Client: A lysine projects from a helix at the edge of this site, a positive charge beside a largely nonpolar surface. The target is a bacterial EthD domain-containing protein, and the binder is a nanobody.

Target sequence: MARLLVMYRTPEDGTAFDRHYADTHIGLAAKMPGLRSYEISEGAVATPGGPADYRLVAILRFDDMAALKAALSSPEGQAAVEDVGRFATGGVDIYMFDDRPAQA

Starting nanobody: EVQLVESGGGVVQPGGSLRLSCAASGFTARVFLQAWYRQAAGIERELIASIFSDGYAYYVDSVKGRFTISRDNSENTMYLQMNSLRAEDTGLYYCARAELDPFLRTYWGQGTLVTVSS

Co-folded model of the target and the binder:
């Protein structure tokens, strides 16, 4: 499996961020080809020492790294990427990685 | 300060070839994705090919086997080799560049015109 991890930093306007993400961004991202699951954080993002400097964490699942890259390169993926610039006013950290169960 | 400039457009007969270039300047972040779009008269701009930062290339079905996207990181230039051109390929061709920076900003060039006519 492969993961796309998207961590949105604290935006200038949290209410505007939440509204745009829910009303527009989820729909764009959900159209990406090969998307197997799409999960987002609920409520505050925390650390053991208190709140994190992130508004929302998204985790998207694909069959493999090739499928993930194809999704991002697709028209749907590019529309989602372009949309990030419309609401992610605090910035975003993005990671891609292959994953496996940790057990033998 | 950042700039994308397309070149290489022109008039060509059906079956002919053209090579488009997109020269990037002023960018300080690494590239995330680059793409070629085209816009025919009266139609929204459509993706035709894209290239991921590691060289993975994607093509829409209508250009597969005829077009090749590539890039040269040392010169910060992206290319589109267009072979076996058809009248349907006529349009204004734009390059787009998404930067791998905290904001994932996408930048657009001004476009270069490709006309395929007999």
């Amino acid at each position: 499996m492969a993961r796309l991890l998207v961590m949105y930093r604290t935006p200038e306007d949290g209410t505007a961020f939440d509204r745009h993400y829910a009303d527009t961004h989820i729909g764009l991202a959900a159209k990406m080809p090969g998307l197997r699951s799409y999960e987002i954080s609920e409520g505050a993002v925390a650390t053991p020492g208190g709140p994190a400097d992130y508004r929302l964490v998204a985790i998207l699942r694909f069959d493999d790294m090739a499928a993930l890259k194809a999704a991002l390169s697709s028209p749907e993926g590019q529309a989602a990427v372009e949309d990030v610039g419309r609401f992610a006013t605090g910035g975003v950290d993005i990671y891609m990685f292959d994953d496996r169960p940790a057990q033998a | 300060e950042v700039q994308l400039v397309e070149s290489g457009g022109g008039v060509v007969q059906p079956g002919g070839s053209l090579r488009l270039s997109c020269a990037a300047s002023g960018f300080t972040a690494r590239v995330f994705l680059q793409a070629w779009y085209r816009q025919a008269a009266g139609i929204e701009r459509e993706l035709i090919a894209s290239i991921f930062s590691d060289g993975y290339a994607y093509y829409v079905d209508s250009v597969k086997g005829r077009f090749t996207i590539s890039r040269d990181n040392s010169e910060n230039t992206m290319y589109l080799q267009m072979n076996s051109l058809r009248a349907e390929d006529t349009g204004l061709y734009y390059c787009a560049r998404a930067e791998l920076d905290p904001f994932l900003r996408t930048y657009w060039g001004q476009g270069t015109l490709v006309t395929v006519s007999s």

How do the two meet?

Consultant: The structures are models, and every effect on binding is an estimate that no experiment has checked. Numbering is sequential along each chain, not by an antibody scheme.

That lysine is the target's Lys69, which forms a salt bridge with binder Asp54 in CDR2. The same loop lays Phe52, Tyr56 and Tyr58 along the target from Lys69 to Pro75. In CDR1, Phe32 and Leu33 meet target Leu72, Ser73, Gln78 and Val81, while CDR3 reaches from target Val81 across a loop to the strand bearing Val92 and Ile94.

Client: What does p.Ala98Asn in CDR3 do?

Consultant: Predicted binding is about the same. Alanine only grazes target Val81, and asparagine grazes both Val81 and Gln78 without its amide finding a hydrogen bond. Binder Pro102 gains contact with target Arg9, but the starting design remains the running best.

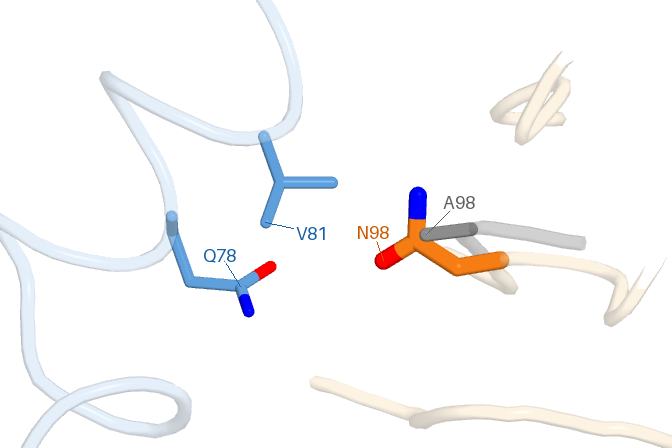
The p.Ala98Asn swap near target Gln78 and Val81, with the old side chain gray, the new one orange and target residues blue. The close-ups each come from a single predicted structure, whose polar contacts are dashed; the text follows the consensus of the predictions, so the two can differ.

Client: And p.Leu104Phe, further along CDR3?

Consultant: It is predicted to bind about as tightly as the start. Leucine rests against target Val81, Val84 and Ile94. Phenylalanine keeps these and adds Val92, while binder Asp54 loses its packing against target Lys69. This hydrophobic patch seems to accept a ring without rewarding it, and leucine stays.

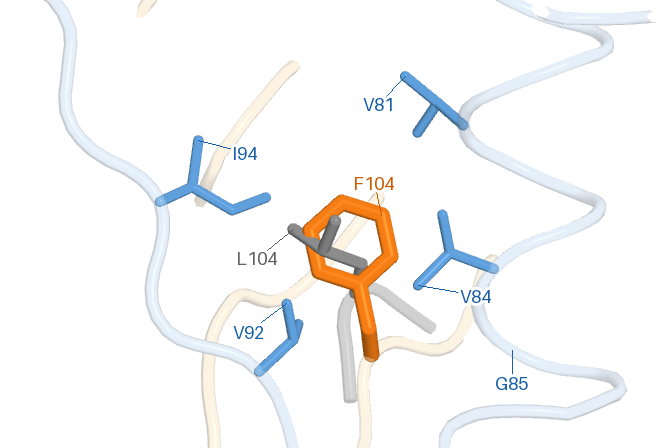
The p.Leu104Phe swap among target Val81, Val84, Val92 and Ile94.

Client: What about p.Asp54Leu in CDR2?

Consultant: Predicted binding is much weaker. Aspartate lies against target Lys69 and pairs with its charge, which the similarly sized but nonpolar leucine cannot do. The variant has no reliable modeled placement, so blaming the lost salt bridge is an inference.

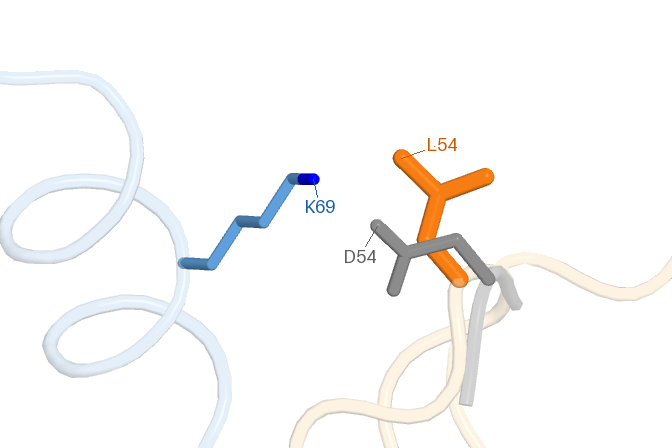
The p.Asp54Leu swap beside target Lys69.

Client: How does p.Asp101Leu in CDR3 fare?

Consultant: There is little change in predicted binding. This aspartate only brushes target Val92, and leucine makes no lasting contact. Binder Leu100 takes over from Leu104 against target Ile94, and binder Pro102 loses its backbone hydrogen bond to target Val92. The swap is not kept.

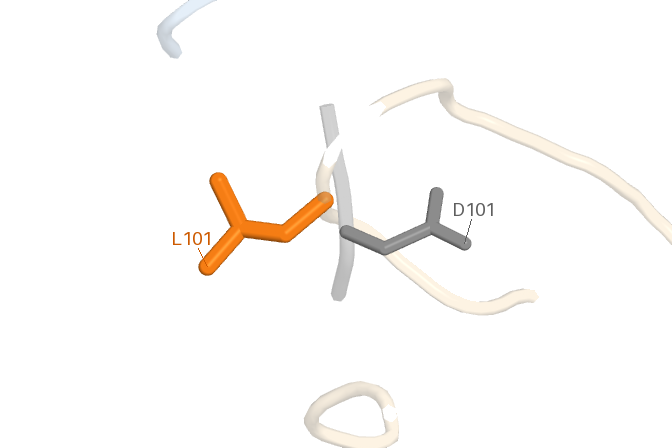
The p.Asp101Leu swap, with no target residue close enough to draw.

Client: And its neighbor, with p.Pro102Ala?

Consultant: Predicted binding holds level. Alanine makes the same hydrogen bond to target Val92 as proline. The bond joins backbone to backbone, which probably explains why the ring can go. The start is still the running best.

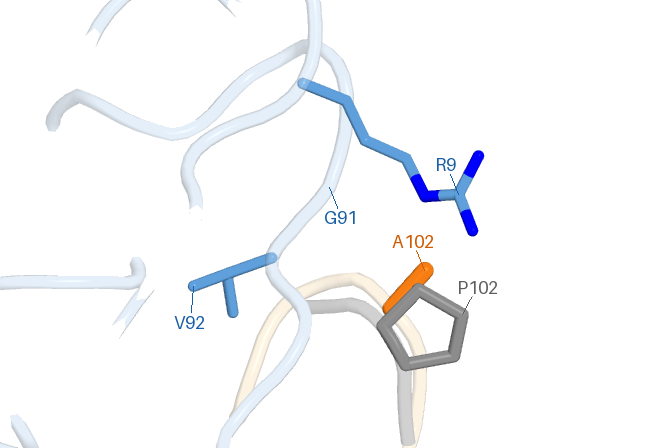
The p.Pro102Ala swap near target Arg9, Gly91 and Val92.

Client: What happens with p.Phe32Leu in CDR1?

Consultant: The variant is predicted to bind much as before. Phenylalanine sits against target Leu72 and Val81, whereas the smaller leucine just reaches Val81. That packing apparently contributes little, though the swap offers no gain to carry forward.

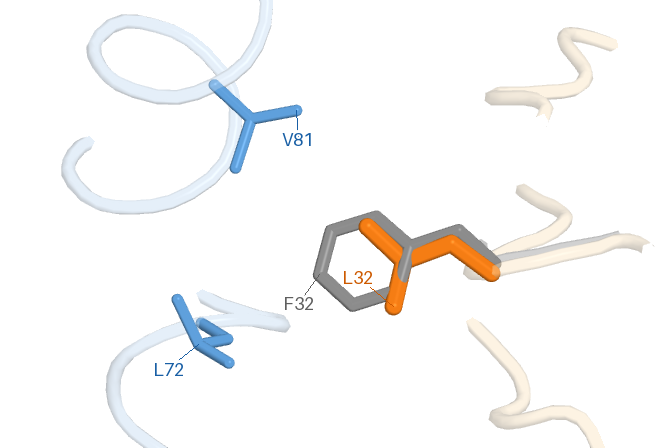
The p.Phe32Leu swap beside target Leu72 and Val81.

Client: What of p.Thr106Arg, near the end of CDR3?

Consultant: It is predicted to bind more tightly and becomes the running best. Threonine scarcely reaches target Glu82. Arginine lies against it and hydrogen-bonds to target Gln78, although binder Leu104 loses contact with target Val81. A long hydrogen-bond donor seems to suit this polar face of the helix. Its charge may also complement Glu82, but no salt bridge appears.

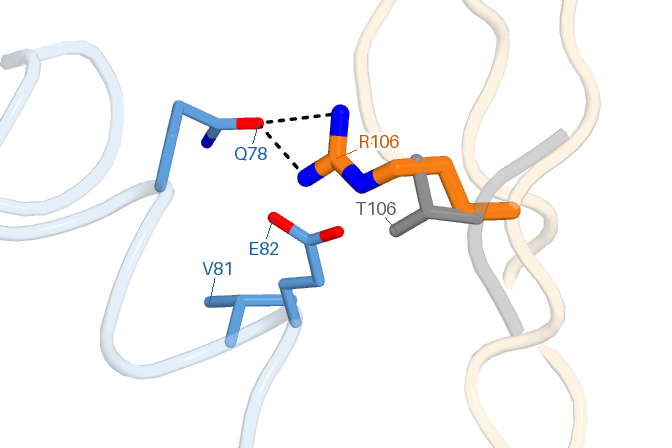
The p.Thr106Arg swap near target Gln78, Val81 and Glu82.

Client: With Arg106 in the binder, what does p.Asp54Ser do?

Consultant: Binding is predicted to be far weaker, and the model cannot place the nanobody with confidence. Serine is polar but uncharged, so it cannot replace the salt bridge to target Lys69. Together with the leucine variant, this suggests that the negative charge is what matters.

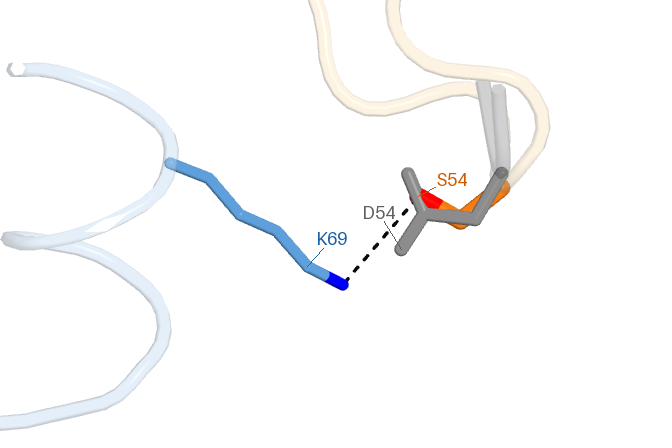
The p.Asp54Ser swap beside target Lys69.

Client: And p.Ala98Ile, back in CDR3?

Consultant: Predicted binding is stronger, so Ile98 joins Arg106 in the running best. Alanine has no persistent target contact in this background, and isoleucine only skims target Gln78, too little to explain the gain. The branched side chain might brace the loop, but that is conjecture.

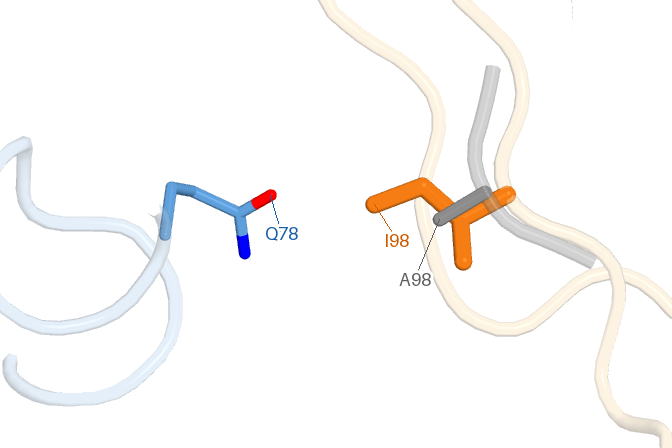
The p.Ala98Ile swap near target Gln78.

Client: How about p.Tyr56Glu in CDR2?

Consultant: Predicted binding stays roughly where it is. Tyrosine covers target Lys69 and Ala70, while glutamate forms a salt bridge with Lys69 instead. The charge pair plausibly makes up for the lost packing, and the running best keeps tyrosine.

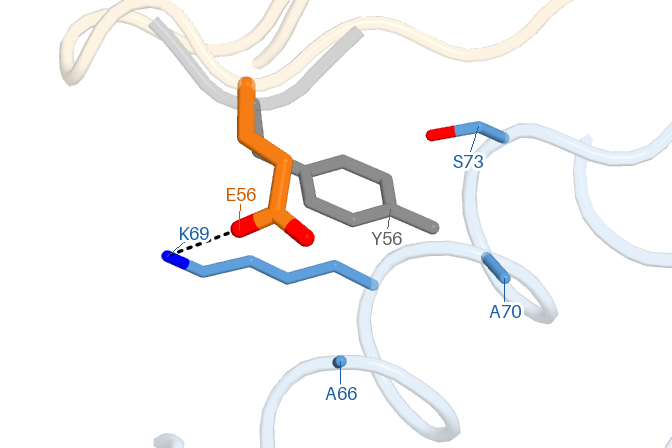
The p.Tyr56Glu swap near target Ala66, Lys69, Ala70 and Ser73.

Client: What comes of p.Phe52Asp/p.Arg106Met, in CDR2 and CDR3?

Consultant: That variant is predicted to bind much more weakly. Binder Phe52 nestles against target Lys69, Leu72 and Met96, and aspartate exchanges this for a salt bridge to Lys69. Methionine rests on target Glu82 but lacks arginine's hydrogen bond to Gln78.

Elsewhere, binder Tyr37, Leu47 and Ser50 pick up target Gln78, while binder Phe32, Phe103 and Leu104 each lose some packing. Stripping nonpolar cover from the target may be costly, but neither swap can be blamed alone.

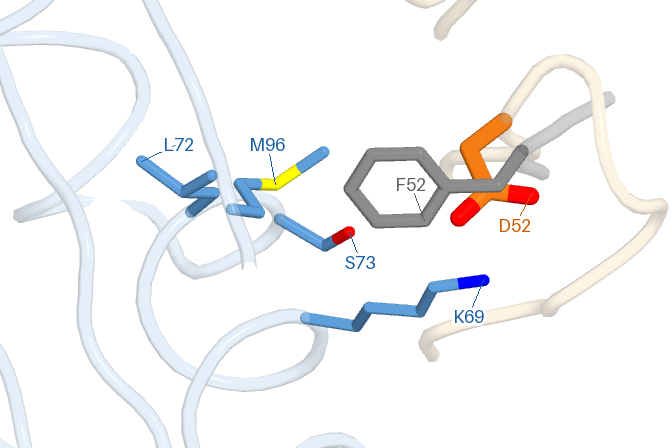
The p.Phe52Asp swap among target Lys69, Leu72, Ser73 and Met96.

Client: And p.Tyr58Ser/p.Leu104Phe, in the same loops?

Consultant: Predicted binding is weaker. Binder Tyr58 spans target Ser73, Ser74 and Pro75, whereas serine hardly reaches Ser73, and binder Leu47 also loses target Ser74. Phenylalanine at 104 keeps target Val92 and Ile94 but trades Val84 for Val81. Since that swap alone is neutral in the starting design, the missing tyrosine ring is the likelier cause.

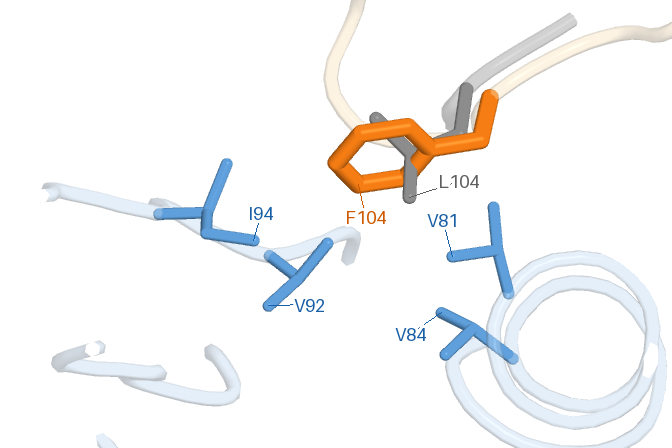
The p.Leu104Phe swap facing target Val81, Val84, Val92 and Ile94.

Client: What does p.Tyr56Gln/p.Arg106Ser give?

Consultant: Much weaker predicted binding. Glutamine hydrogen-bonds to the backbone of target Ala66 but gives up the ring's packing against Lys69 and Ala70. Serine loses arginine's bond to target Gln78 and makes no stable contact. New packing by binder Leu47, Asp54 and Ile98 does not compensate. This fits a need for reach at 106, though both swaps may contribute.

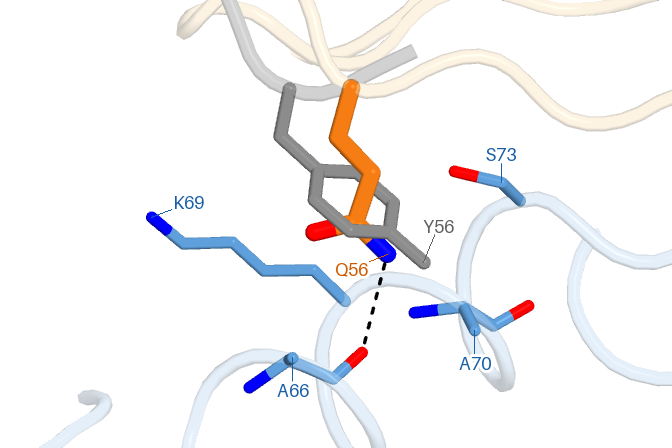
The p.Tyr56Gln swap near target Ala66, Lys69, Ala70 and Ser73.

Client: How does p.Tyr56Arg/p.Tyr58Met, both in CDR2, compare?

Consultant: It is predicted to bind far more weakly, with no trustworthy arrangement from which to read new contacts. The swaps remove rings that cover target Lys69, Ala70 and Ser73 through Pro75. Arginine would also bring positive charge near Lys69, so repulsion and lost packing are both plausible.

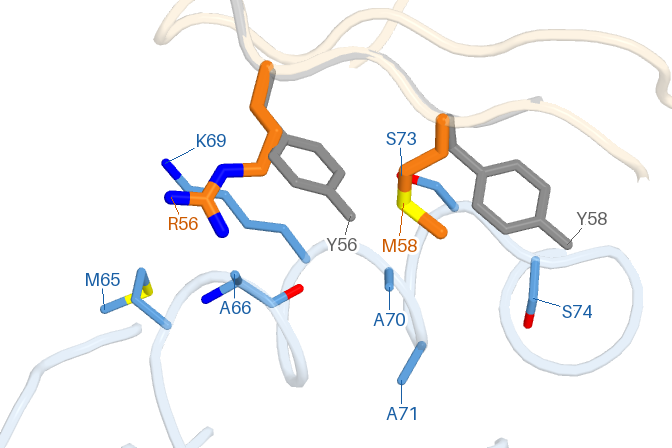
The p.Tyr56Arg/p.Tyr58Met variant laid onto the earlier design's pose, near target Ala66, Lys69, Ala70, Ser73 and Ser74.

Client: What about p.Tyr56Phe/p.Phe103Tyr, in CDR2 and CDR3?

Consultant: This variant is predicted to bind more tightly, and both swaps enter the running best. Without the hydroxyl, binder Phe56 keeps target Lys69 and Ala70 and adds Ala66. Binder Tyr103 lies over target Gly90 and Gly91 just as phenylalanine does. A nonpolar ring may better suit the alanines and the lysine's hydrocarbon stem, but neither swap is tried alone, so the credit cannot be assigned.

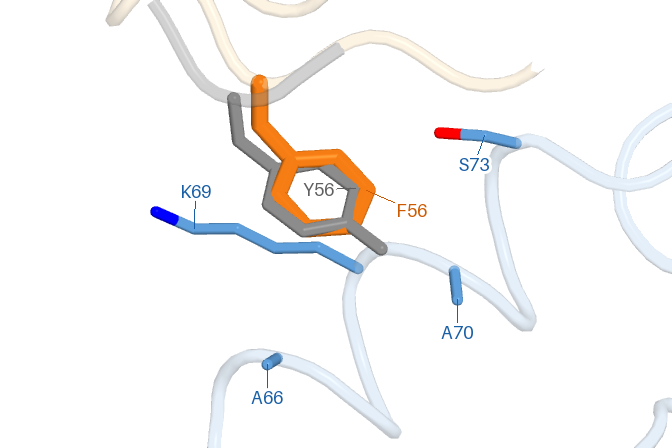
The p.Tyr56Phe swap near target Ala66, Lys69, Ala70 and Ser73.

Client: And p.Gln34Met in CDR1?

Consultant: Predicted binding is essentially unchanged. Neither side chain keeps contact with the target, and neighboring binder Leu33 loses its packing against target Gln78 at no evident cost. Glutamine stays.

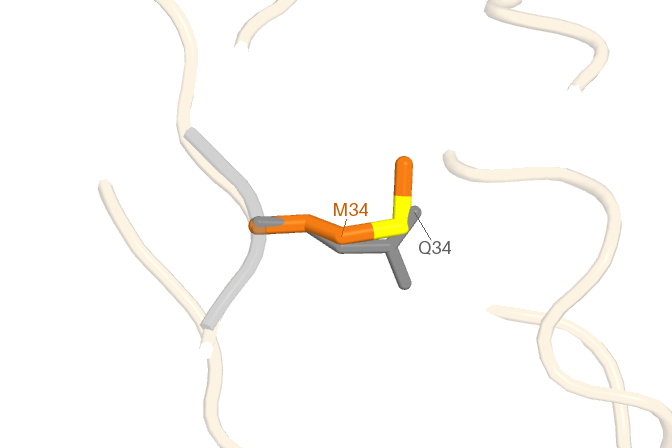
The p.Gln34Met swap, with no target residue near enough to show.

Client: What happens with p.Ala29Ser/p.Leu104Ile, in CDR1 and CDR3?

Consultant: The pair is predicted to bind more weakly. Binder position 29 has no settled contact either way. Leu104 meets target Val84, Val92 and Ile94, while isoleucine trades Ile94 for Val81. Binder Leu100 picks up target Ile94, binder Tyr37 and Leu47 engage target Gln78, and binder Val60 leaves target Pro75. Branching nearer the backbone may shift how the nanobody sits.

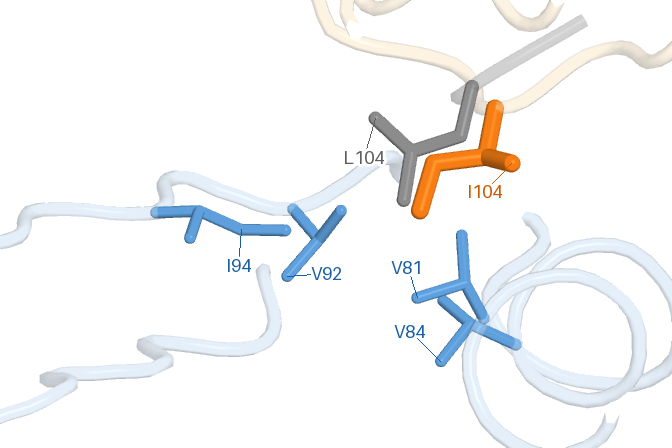
The p.Leu104Ile swap among target Val81, Val84, Val92 and Ile94.

Client: And p.Ser53Gly/p.Leu104Ile, in CDR2 and CDR3?

Consultant: Again, predicted binding is weaker. Neither serine nor glycine at 53 engages the target steadily. Isoleucine meets target Val81 and Val84, losing Val92 and Ile94. The same shifts appear elsewhere, and binder Arg106 also loses its hydrogen bond to target Gln78. The shared isoleucine is the natural suspect, although its partner swaps could alter loop shape.

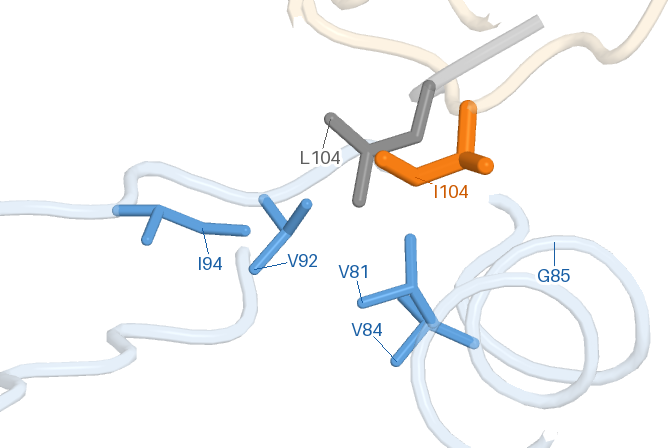
The p.Leu104Ile swap near target Val81, Val84, Gly85, Val92 and Ile94.

Client: What does p.Phe56Arg/p.Tyr103Asn do in those loops?

Consultant: Predicted binding is much weaker, and no dependable complex emerges. The binder gives up the ring against target Ala66, Lys69 and Ala70, and the ring over target Gly90 and Gly91. Repulsion from Lys69 would fit both variants containing Arg56, but each also removes another aromatic side chain.

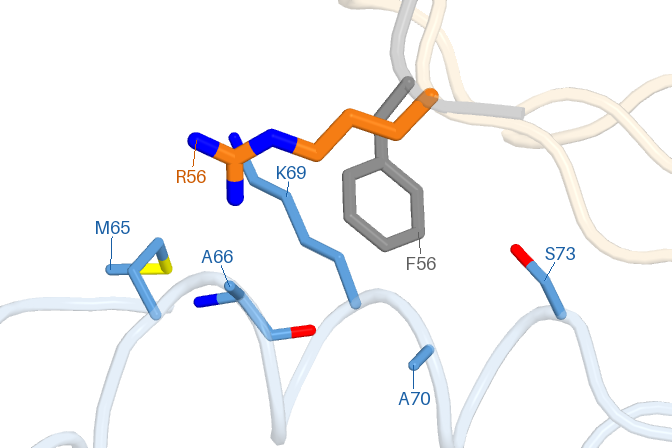
The p.Phe56Arg swap near target Met65, Ala66, Lys69, Ala70 and Ser73.

Client: Where does that leave the design?

Consultant: The overall best carries p.Tyr56Phe/p.Ala98Ile/p.Phe103Tyr/p.Thr106Arg. It is predicted to bind much more tightly than the start, with moderate confidence in the modeled interface.

Final nanobody: EVQLVESGGGVVQPGGSLRLSCAASGFTARVFLQAWYRQAAGIERELIASIFSDGFAYYVDSVKGRFTISRDNSENTMYLQMNSLRAEDTGLYYCARIELDPYLRRYWGQGTLVTVSS

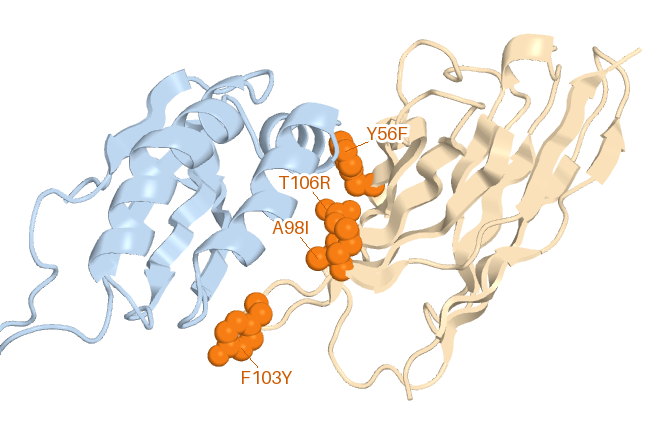
The whole final complex, with the target pale blue, the binder pale orange and side chains that differ from the start as orange spheres.

Client: So what does this target want from a binder?

Consultant: The predictions favor a negative charge at binder position 54 facing target Lys69, flanked by aromatic rings at 52, 56 and 58 that cover the target from Ala66 to Pro75. Glutamate can stand in for tyrosine at 56, while the evidence for 52 and 58 comes only from paired swaps.

In CDR3, they favor arginine at 106, long enough to hydrogen-bond to target Gln78, and isoleucine at 98, for reasons the contacts leave open. Leucine at 104 suits the hydrophobic patch of target Val84, Val92 and Ile94, with phenylalanine tolerated. A ring at 103 covers the target's glycines, and position 102 bonds through its backbone as either proline or alanine.

They argue most directly against removing the charge at 54. With less certainty, because the swaps come in pairs, they also disfavor arginine at 56, isoleucine at 104, serine or methionine at 106, and small polar side chains in place of the rings at 52, 58 and 103.